# Side-chain swaps in a minibinder against a glyoxalase-like protein

The target is a glyoxalase-like domain-containing protein from Actinomycetes.

Target sequence: MIRWNWAFLDRPVDRFDEAFAFWATVTGSRPSERTGRNSEFAELIPAQGDSYLRAQAVGDAGGAHPDFDVDDLDAARARALALGATTLSDHDGWSAFRSPQGQAFCLTTEDGTRIPEPTVGPGGVRSRLDQICLDIGRDGYADEIRFWAELTSWQLQSATLAEFTRLVPPRRMPVRILLQRLDENRPAAAHVDMACSDREAVAAWHESLGARRISQGAHWTVMNDPAGGVYCLTGRDPDTGRA

Starting binder sequence: MLTLRERLYAAALAAAEERVRRERPEPGVPFRLTLPFTLDGEEYTVSAILNPRGAITVRRVRDADGRLVARFLR

Predicted complex (target, then binder):
């Protein structure tokens, strides 16, 4: 059983400090010390509630990945492998994997129970990093979304737009998972989404901190963080999660 | 000399080991522990798990006010 989940912001090692400082500010978090064998991890510690955000310094362009906190790690490892995941690394209390279509994820034995409140920015705008979107190639999509549903035992639910499917946990988790079918074939990858009370005001705030607006759509705004990492701002209510 | 983090780990692990010895949990089933301990006159709480293989993983330590002091998985 999955008890909690995390979103990881994977950023190139040479731009990591700049990205981490940005994300600490826009999530209202206290930054942790670096941890890990190569000093590659840092946590975004919320003012209240339990942590669900980390950043990881990586040797490539980066992206995002989910962590799932499980009751029985040995059983969860075995299930991931049986479903077609491949192991990237094994550690005491956690393991890293790649999904069949190439998305990195981790299984861990960490815990959490209380979802932090949204961040309050300039002018009283509210926002929350609340979602990972898995961007999945066209031909592998059906198999990949089945992998995630079987790995988690969460329910697949249709979204309004045909290219999206939601992976819905049996109880509220700090990070929603959205599955997006792409029009092209490439390895699966991920980006994070922020729910915003005022998408335009949050975009302007993030721009004042070094983010860059890439495109503006009816439903979301695509941004680059200061390290060039892609993320989206959405109109979901940061308090309730409603569209 | 051991850092505070290293001393907290050692004290937290010792407390968790004592609890496991006392409770003798069912082998092959994960067993979660949340328990108090003291270091240098200060109170803390450890969160740990006895994995099915019989090893204890110390996950985190909080202070008396519930603030996170250390994580040990990553």
């Amino acid at each position: 059983m999955i008890r909690w989940n995390w979103a990881f912001l994977d950023r190139p090692v040479d731009r990591f400090d700049e990205a981490f400082a940005f994300w600490a500010t826009v999530t209202g978090s206290r930054p942790s010390e670096r941890t890990g064998r190569n000093s590659e991890f840092a946590e975004l510690i919320p003012a209240q509630g339990d942590s669900y955000l980390r950043a990881q310094a990586v040797g490539d362009a980066g992206g995002a990945h989910p962590d799932f906190d499980v009751d029985d790690l040995d059983a969860a490892r075995a299930r991931a492998l049986a479903l077609g995941a491949t192991t990237l690394s094994d550690h005491d209390g956690w393991s890293a994997f790649r999904s069949p279509q190439g998305q990195a994820f981790c299984l861990t034995t960490e815990d959490g129970t209380r979802i932090p409140e949204p961040t309050v920015g300039p002018g009283g705008v509210r926002s929350r990093l609340d979602q990972i979107c898995l961007d999945i190639g066209r031909d592998g999509y059906a198999d990949e979304i089945r992998f995630w549903a079987e790995l988690t035992s969460w329910q697949l639910q249709s979204a309004t737009l045909a290219e999206f499917t939601r992976l819905v946990p049996p109880r509220r988790m700090p990070v929603r998972i959205l599955l997006q079918r792409l029009d092209e074939n490439r390895p699966a990858a991920a980006h994070v989404d922020m729910a915003c009370s005022d998408r335009e005001a949050v975009a302007a705030w993030h721009e004042s901190l070094g983010a860059r607006r890439i495109s503006q759509g009816a439903h979301w705004t695509v941004m680059n963080d200061p390290a060039g990492g892609v993320y989206c701002l959405t109109g979901r209510d940061p308090d309730t999660g409603r569209a | 000399m051991l850092t505070l983090r290293e001393r907290l780990y050692a004290a937290a692990l010792a407390a968790a080991e004592e609890r496991v010895r006392r409770e003798r949990p069912e082998p092959g089933v994960p067993f979660r522990l949340t328990l108090p301990f003291t270091l240098d006159g200060e109170e803390y709480t450890v969160s740990a798990i006895l994995n099915p293989r019989g090893a204890i993983t110390v996950r985190r330590v909080r202070d008396a006010d519930g603030r996170l002091v250390a994580r040990f998985l990553r």

All structures and binding effects described here are predicted by computation, and none has been measured.

## L73A/R74Y

Relative to the starting design, L73A/R74Y makes the predicted interaction much weaker. In the binder's tail, Leu73 rests against target Gly93, Thr109 and Glu110, with a backbone hydrogen bond to Trp94. Binder Arg74 lies against target Phe8, Phe41 and Trp94 and forms salt bridges with Asp67 and Glu110. The mutant has no reliable pose, perhaps because alanine offers less surface and tyrosine no charge.

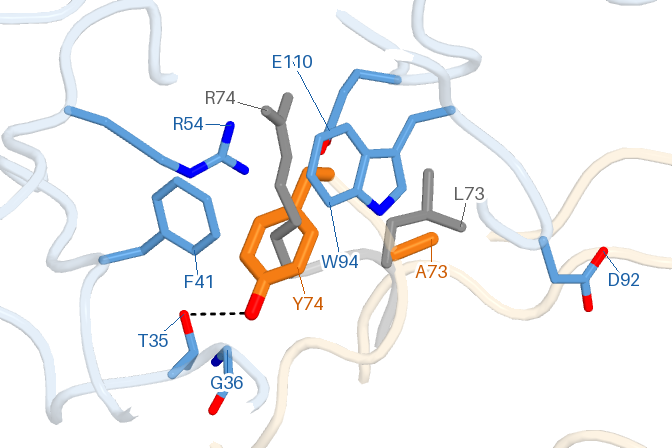
L73A/R74Y near target Phe41, Trp94 and Glu110, with old side chains gray, new ones orange and target residues blue. The close-ups each come from a single predicted structure, whose polar contacts are dashed; a bond that most other predictions lack is treated as absent in the text.

## I49V/L73Y

In mutant I49V/L73Y, predicted binding is greatly diminished. Ile49, on the binder's second strand, only grazes target Asp71 and Thr109. Tyrosine may be too bulky for the place binder Leu73 occupies beside target Gly93, but the mutant cannot be placed with confidence, and either swap could contribute.

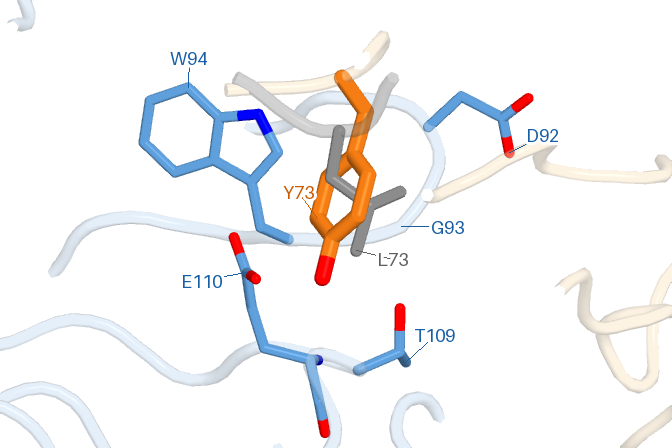
L73Y beside target Gly93, Thr109 and Glu110.

## R60F/R74K

If the binder is given R60F/R74K, it is expected to bind far worse. Arg60, on its third strand, pairs with target Asp111, a salt bridge that phenylalanine cannot make. Lysine keeps the tail's charge but lacks arginine's flat, hydrogen-bonding end. No dependable complex emerges to show which change matters.

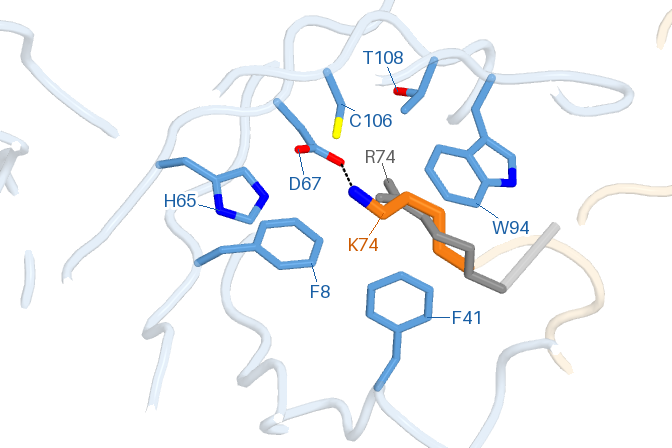
R74K among target Phe8, Phe41, Asp67 and Trp94.

## L73N/R74S

L73N/R74S seems to hurt predicted binding badly. Both binder tail residues become polar and uncharged, and the modelled pose is uncertain. Asparagine is probably a poor substitute for leucine's nonpolar surface, while serine has neither the reach to cover the target's aromatic rings nor the charge to pair with its Asp67 and Glu110.

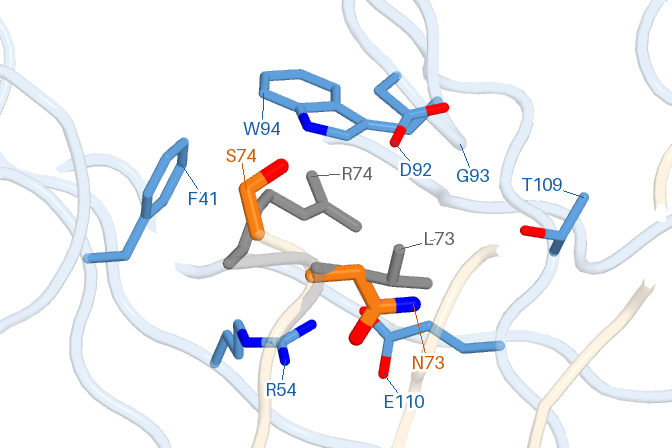
L73N/R74S laid onto the earlier design's pose, near target Phe41, Trp94 and Glu110.

## I49E/R59E

Relative to the best design so far, still the starting one, I49E/R59E makes the computed interaction much weaker. Arg59, on the binder's third strand, hydrogen-bonds to the backbone of target Thr109 and pairs with Asp111. The swaps would bring negative charges near target Asp71 and Asp111. Repulsion is a reasonable inference, though there is no trustworthy pose to confirm it.

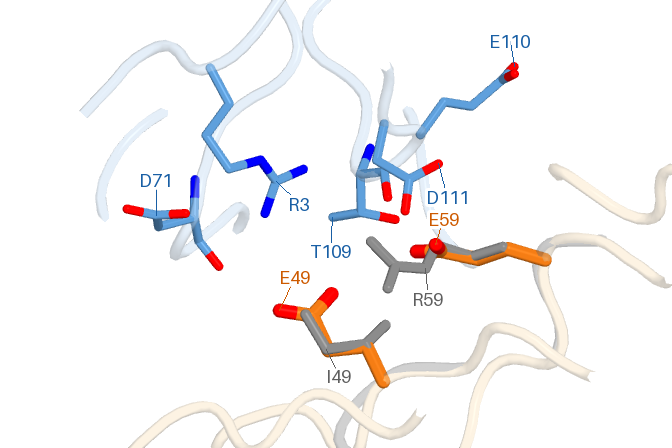
I49E/R59E overlaid on the earlier design's pose, near target Asp71, Thr109 and Asp111.

## R32E/R74K

In mutant R32E/R74K, predicted binding is roughly preserved. Arg32, on the binder's first strand, pairs with target Asp71 but sits near the positive Arg3. Glutamate reverses the compromise, pairing with target Arg3 while approaching the negative Asp111. Binder Lys74 keeps the aromatic contacts and the bridge to target Asp67, but not the one to Glu110. Binder Arg60 picks up that partner, while binder Arg62 loses target Asp50.

Lysine can therefore serve at position 74 in this setting. That casts suspicion on R60F in the earlier mutant, unless R32E compensates here. Neither swap is kept.

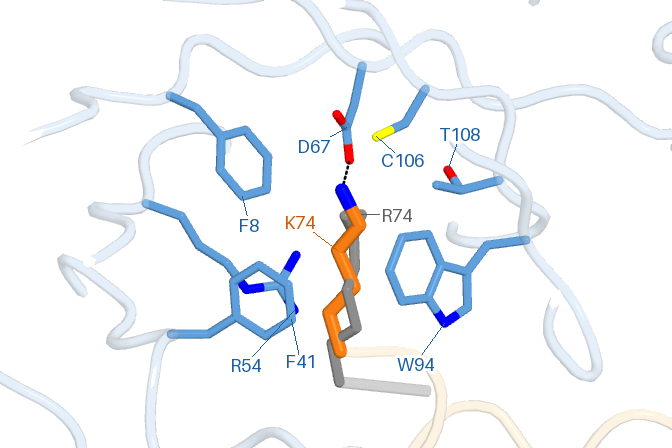
R74K with target Phe8, Phe41, Arg54, Asp67 and Trp94.

## R53L/T57D

Given R53L/T57D, the binder is predicted to bind far worse, with no convincing pose. Leucine cannot keep the salt bridge from binder loop residue Arg53 to Asp74 on a target helix. Binder Thr57, on the third strand, only brushes target Asp92, which an aspartate might repel.

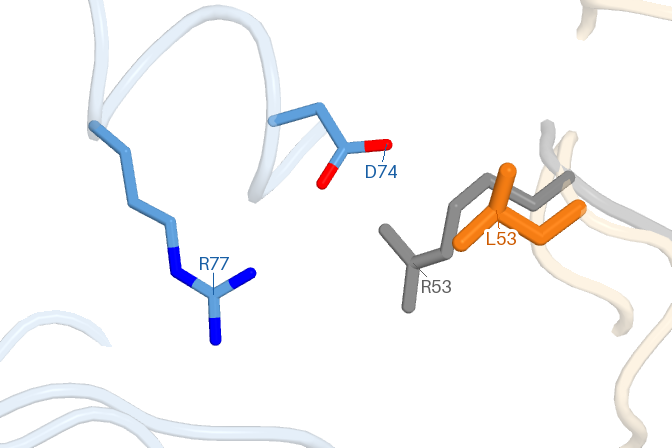
R53L placed on the earlier design's pose, beside target Asp74 and Arg77.

## L68M/R71M

L68M/R71M seems not to matter for predicted binding. Arg71, on the binder's fourth strand, contacts target Trp6 and pairs with Glu43 and Glu110, but lies near the positive Arg54. Methionine retains only packing against target Glu43. Meanwhile, binder loop residue 68 goes from marginal contact to resting on target Glu43 and Ile45.

New packing and less repulsion may offset the missing bridges. Binder Arg32 also gains a hydrogen bond to the backbone of target Val70, and binder Arg60 loses target Asp111, suggesting that this bridge is dispensable here. The starting design stays.

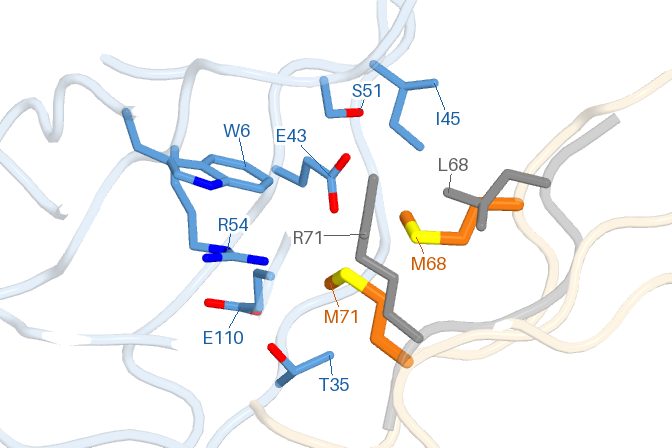
L68M/R71M near target Trp6, Glu43, Ile45 and Arg54.

## T34Y/L73P

Relative to the best design so far, T34Y/L73P makes the modelled interaction much weaker and leaves the pose unresolved. Thr34, on the binder's first strand, has no consistent target contact. Proline at binder position 73 restricts the backbone and could disrupt the hydrogen bond to target Trp94, although an effect of the new tyrosine cannot be excluded.

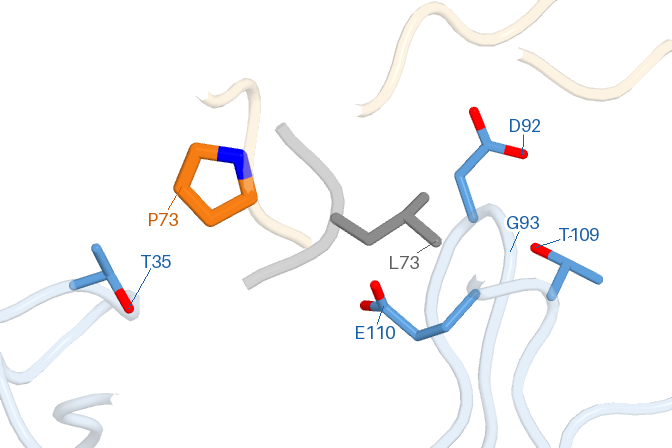
L73P near target Gly93, Thr109 and Glu110.

## P30K/R59Q

In mutant P30K/R59Q, computed binding is sharply diminished. Binder Pro30 sits in a loop against target Asp71 and Asp72. Lysine would complement those acids, but it may loosen the loop, and glutamine at binder position 59 gives up the charge that pairs with target Asp111. Without a credible pose, both explanations remain tentative.

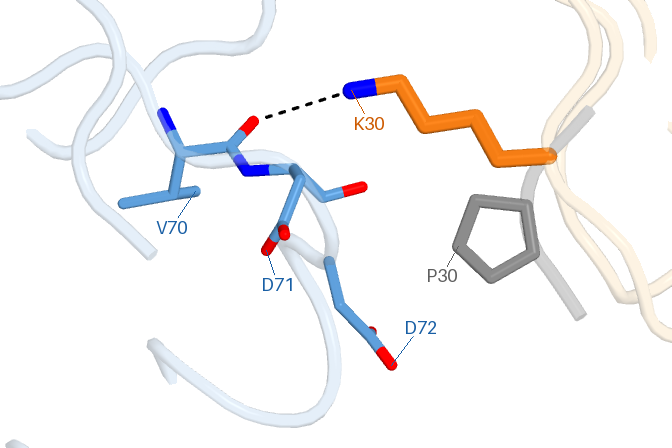
P30K beside target Val70, Asp71 and Asp72.

## L73Y/R74Y

If the binder carries L73Y/R74Y, it is expected to bind much worse, and no clear placement emerges. Tyrosines might seem suited to target Phe8, Phe41 and Trp94, but Asp67 and Glu110 make this patch acidic too. Two neutral rings probably leave that charge unmatched and may crowd the tail.

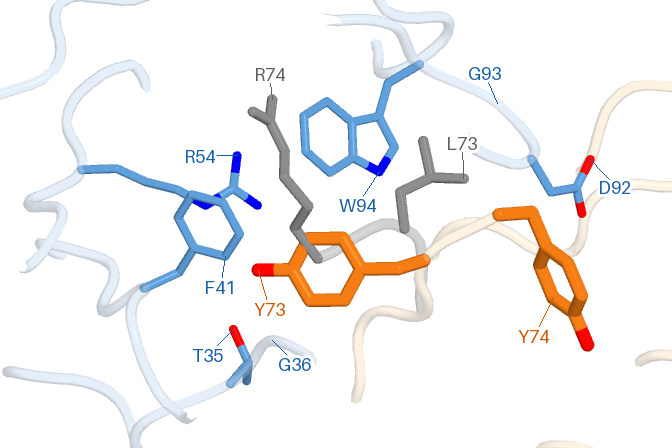
L73Y/R74Y superimposed on the earlier design's pose, near target Phe41, Gly93 and Trp94.

## P52R/T57H

P52R/T57H seems to help predicted binding greatly. Binder loop residue Pro52 simply rests against target Asp72, whereas arginine forms a salt bridge with it and also contacts target Asp74. Binder His57 packs against target Asp92, which threonine hardly reaches, and binder Leu68 settles against target Ile45.

Better charge matching and fuller contact plausibly explain the gain, though the credit cannot be divided. Both swaps are carried forward in the best design so far.

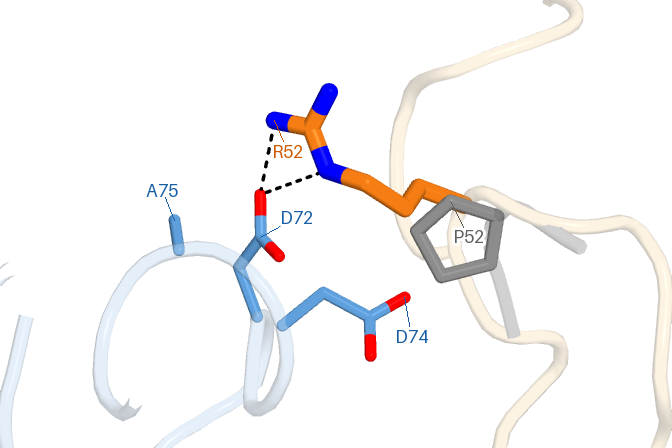
P52R beside target Asp72, Asp74 and Ala75.

## I49V/R62K

Relative to the best design so far, I49V/R62K makes the predicted interaction much stronger. Binder Val49 sits against target Thr109, which the larger isoleucine only skims. On the binder's third strand, Lys62 keeps arginine's salt bridge to target Asp50. These small contact changes do not explain so large a gain.

Both swaps are kept. Since valine is acceptable here, L73Y becomes the likelier cause of the loss with I49V/L73Y.

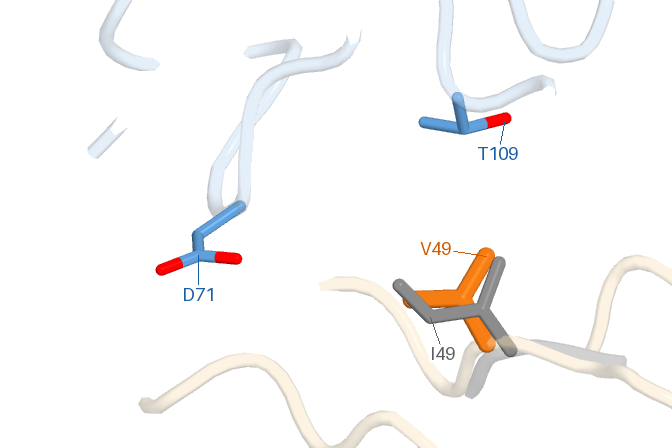
I49V next to target Asp71 and Thr109.

## K62N/R71I

In mutant K62N/R71I, predicted binding is severely diminished, with no reliable pose. The swaps remove the binder charges that pair with target Asp50 and Glu43, and isoleucine cannot replace arginine's hydrogen bond to target Ser51. Because methionine is tolerated at position 71 alongside L68M, lost charge there is an incomplete explanation. Isoleucine's branched shape or the loss of binder Lys62 may matter more.

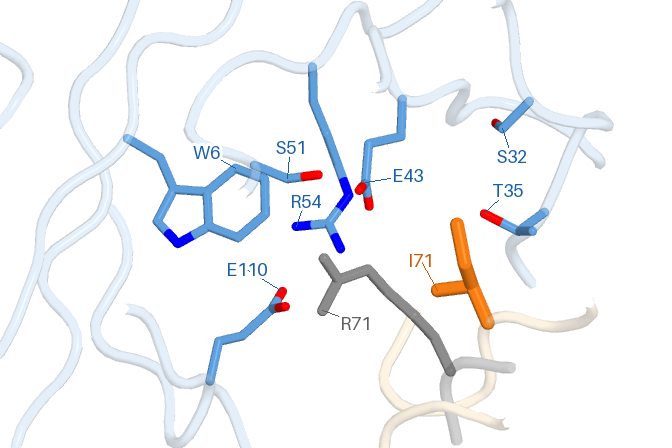
R71I near target Trp6, Glu43, Ser51 and Arg54.

## L33Y/K62R

Given L33Y/K62R, the binder is predicted to bind far worse. Its first-strand residue 33 has no lasting target contact before or after, and Arg62 still pairs with target Asp50. Binder Arg52 and Arg74 lose packing against target Asp74 and Arg54, respectively, while binder Arg32 gains a hydrogen bond to the backbone of target Val70.

Together with I49V/R62K, this suggests a preference for lysine at position 62, but tyrosine could instead disturb the binder's fold.

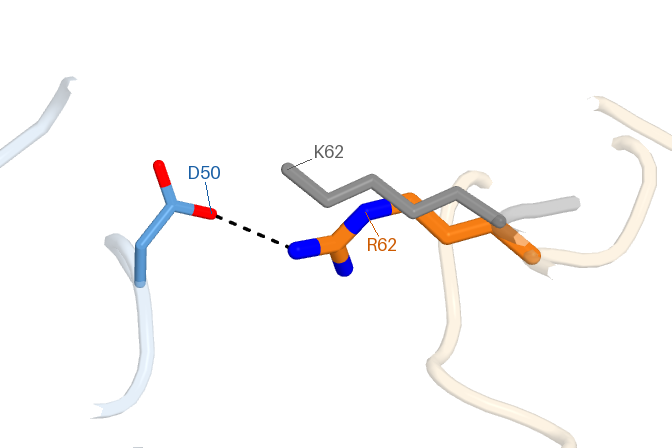
K62R beside target Asp50.

## R32Y/R59H

R32Y/R59H seems to hurt computed binding greatly. Binder Tyr32 contacts target Arg3, Asp71 and Thr109 and hydrogen-bonds to the backbone of Val70 and Asp71. Binder His59 hydrogen-bonds to target Thr109. However, the old arginines' salt bridges to target Asp69, Asp71 and Asp111 disappear, as does binder Leu73's backbone bond to target Trp94. The new contacts apparently fail to repay these losses, and neither swap is kept.

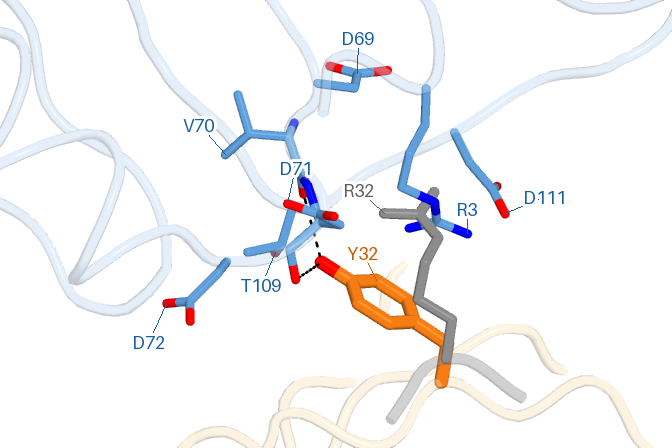
R32Y among target Arg3, Asp69, Val70, Asp71 and Thr109.

## The best design and what the target wants

The best design overall carries I49V/P52R/T57H/R62K. It has a confidently modelled interface and is predicted to bind far better than the start.

Final sequence: MLTLRERLYAAALAAAEERVRRERPEPGVPFRLTLPFTLDGEEYTVSAVLNRRGAIHVRRVKDADGRLVARFLR

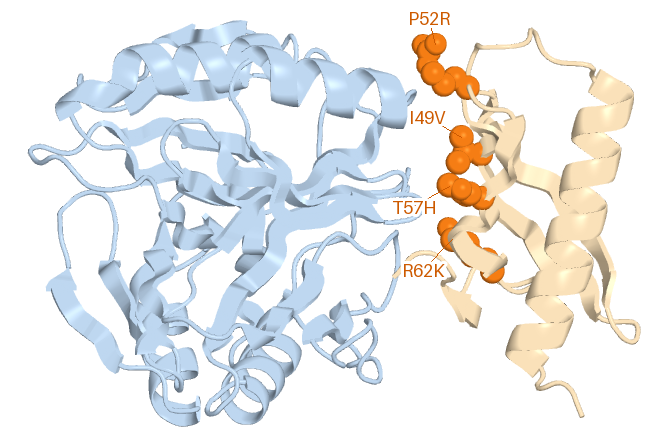
The whole final complex, with the target pale blue, the binder pale orange and side chains that differ from the start as orange spheres.

The predictions favor positive side chains spread across a largely acidic site. Binder Arg32 meets target Asp69 and Asp71, binder Arg52 and Arg53 meet target Asp72 and Asp74, and binder Arg59 and Arg60 share target Asp111. At binder position 62, lysine may suit target Asp50 better than arginine does.

In the binder's tail, they favor leucine at 73 and a long, positive side chain at 74 that can lie against aromatic rings while reaching an acid. Binder Pro30, Val49 and His57 supply close packing, and position 71 accepts arginine or, alongside Met68, methionine.

The predictions argue against acids at binder positions 49, 57 and 59, neutral residues at 59, 62 and 74, and alanine, asparagine, proline or tyrosine at 73. Every mutant combines two swaps, so each single-position preference remains an inference.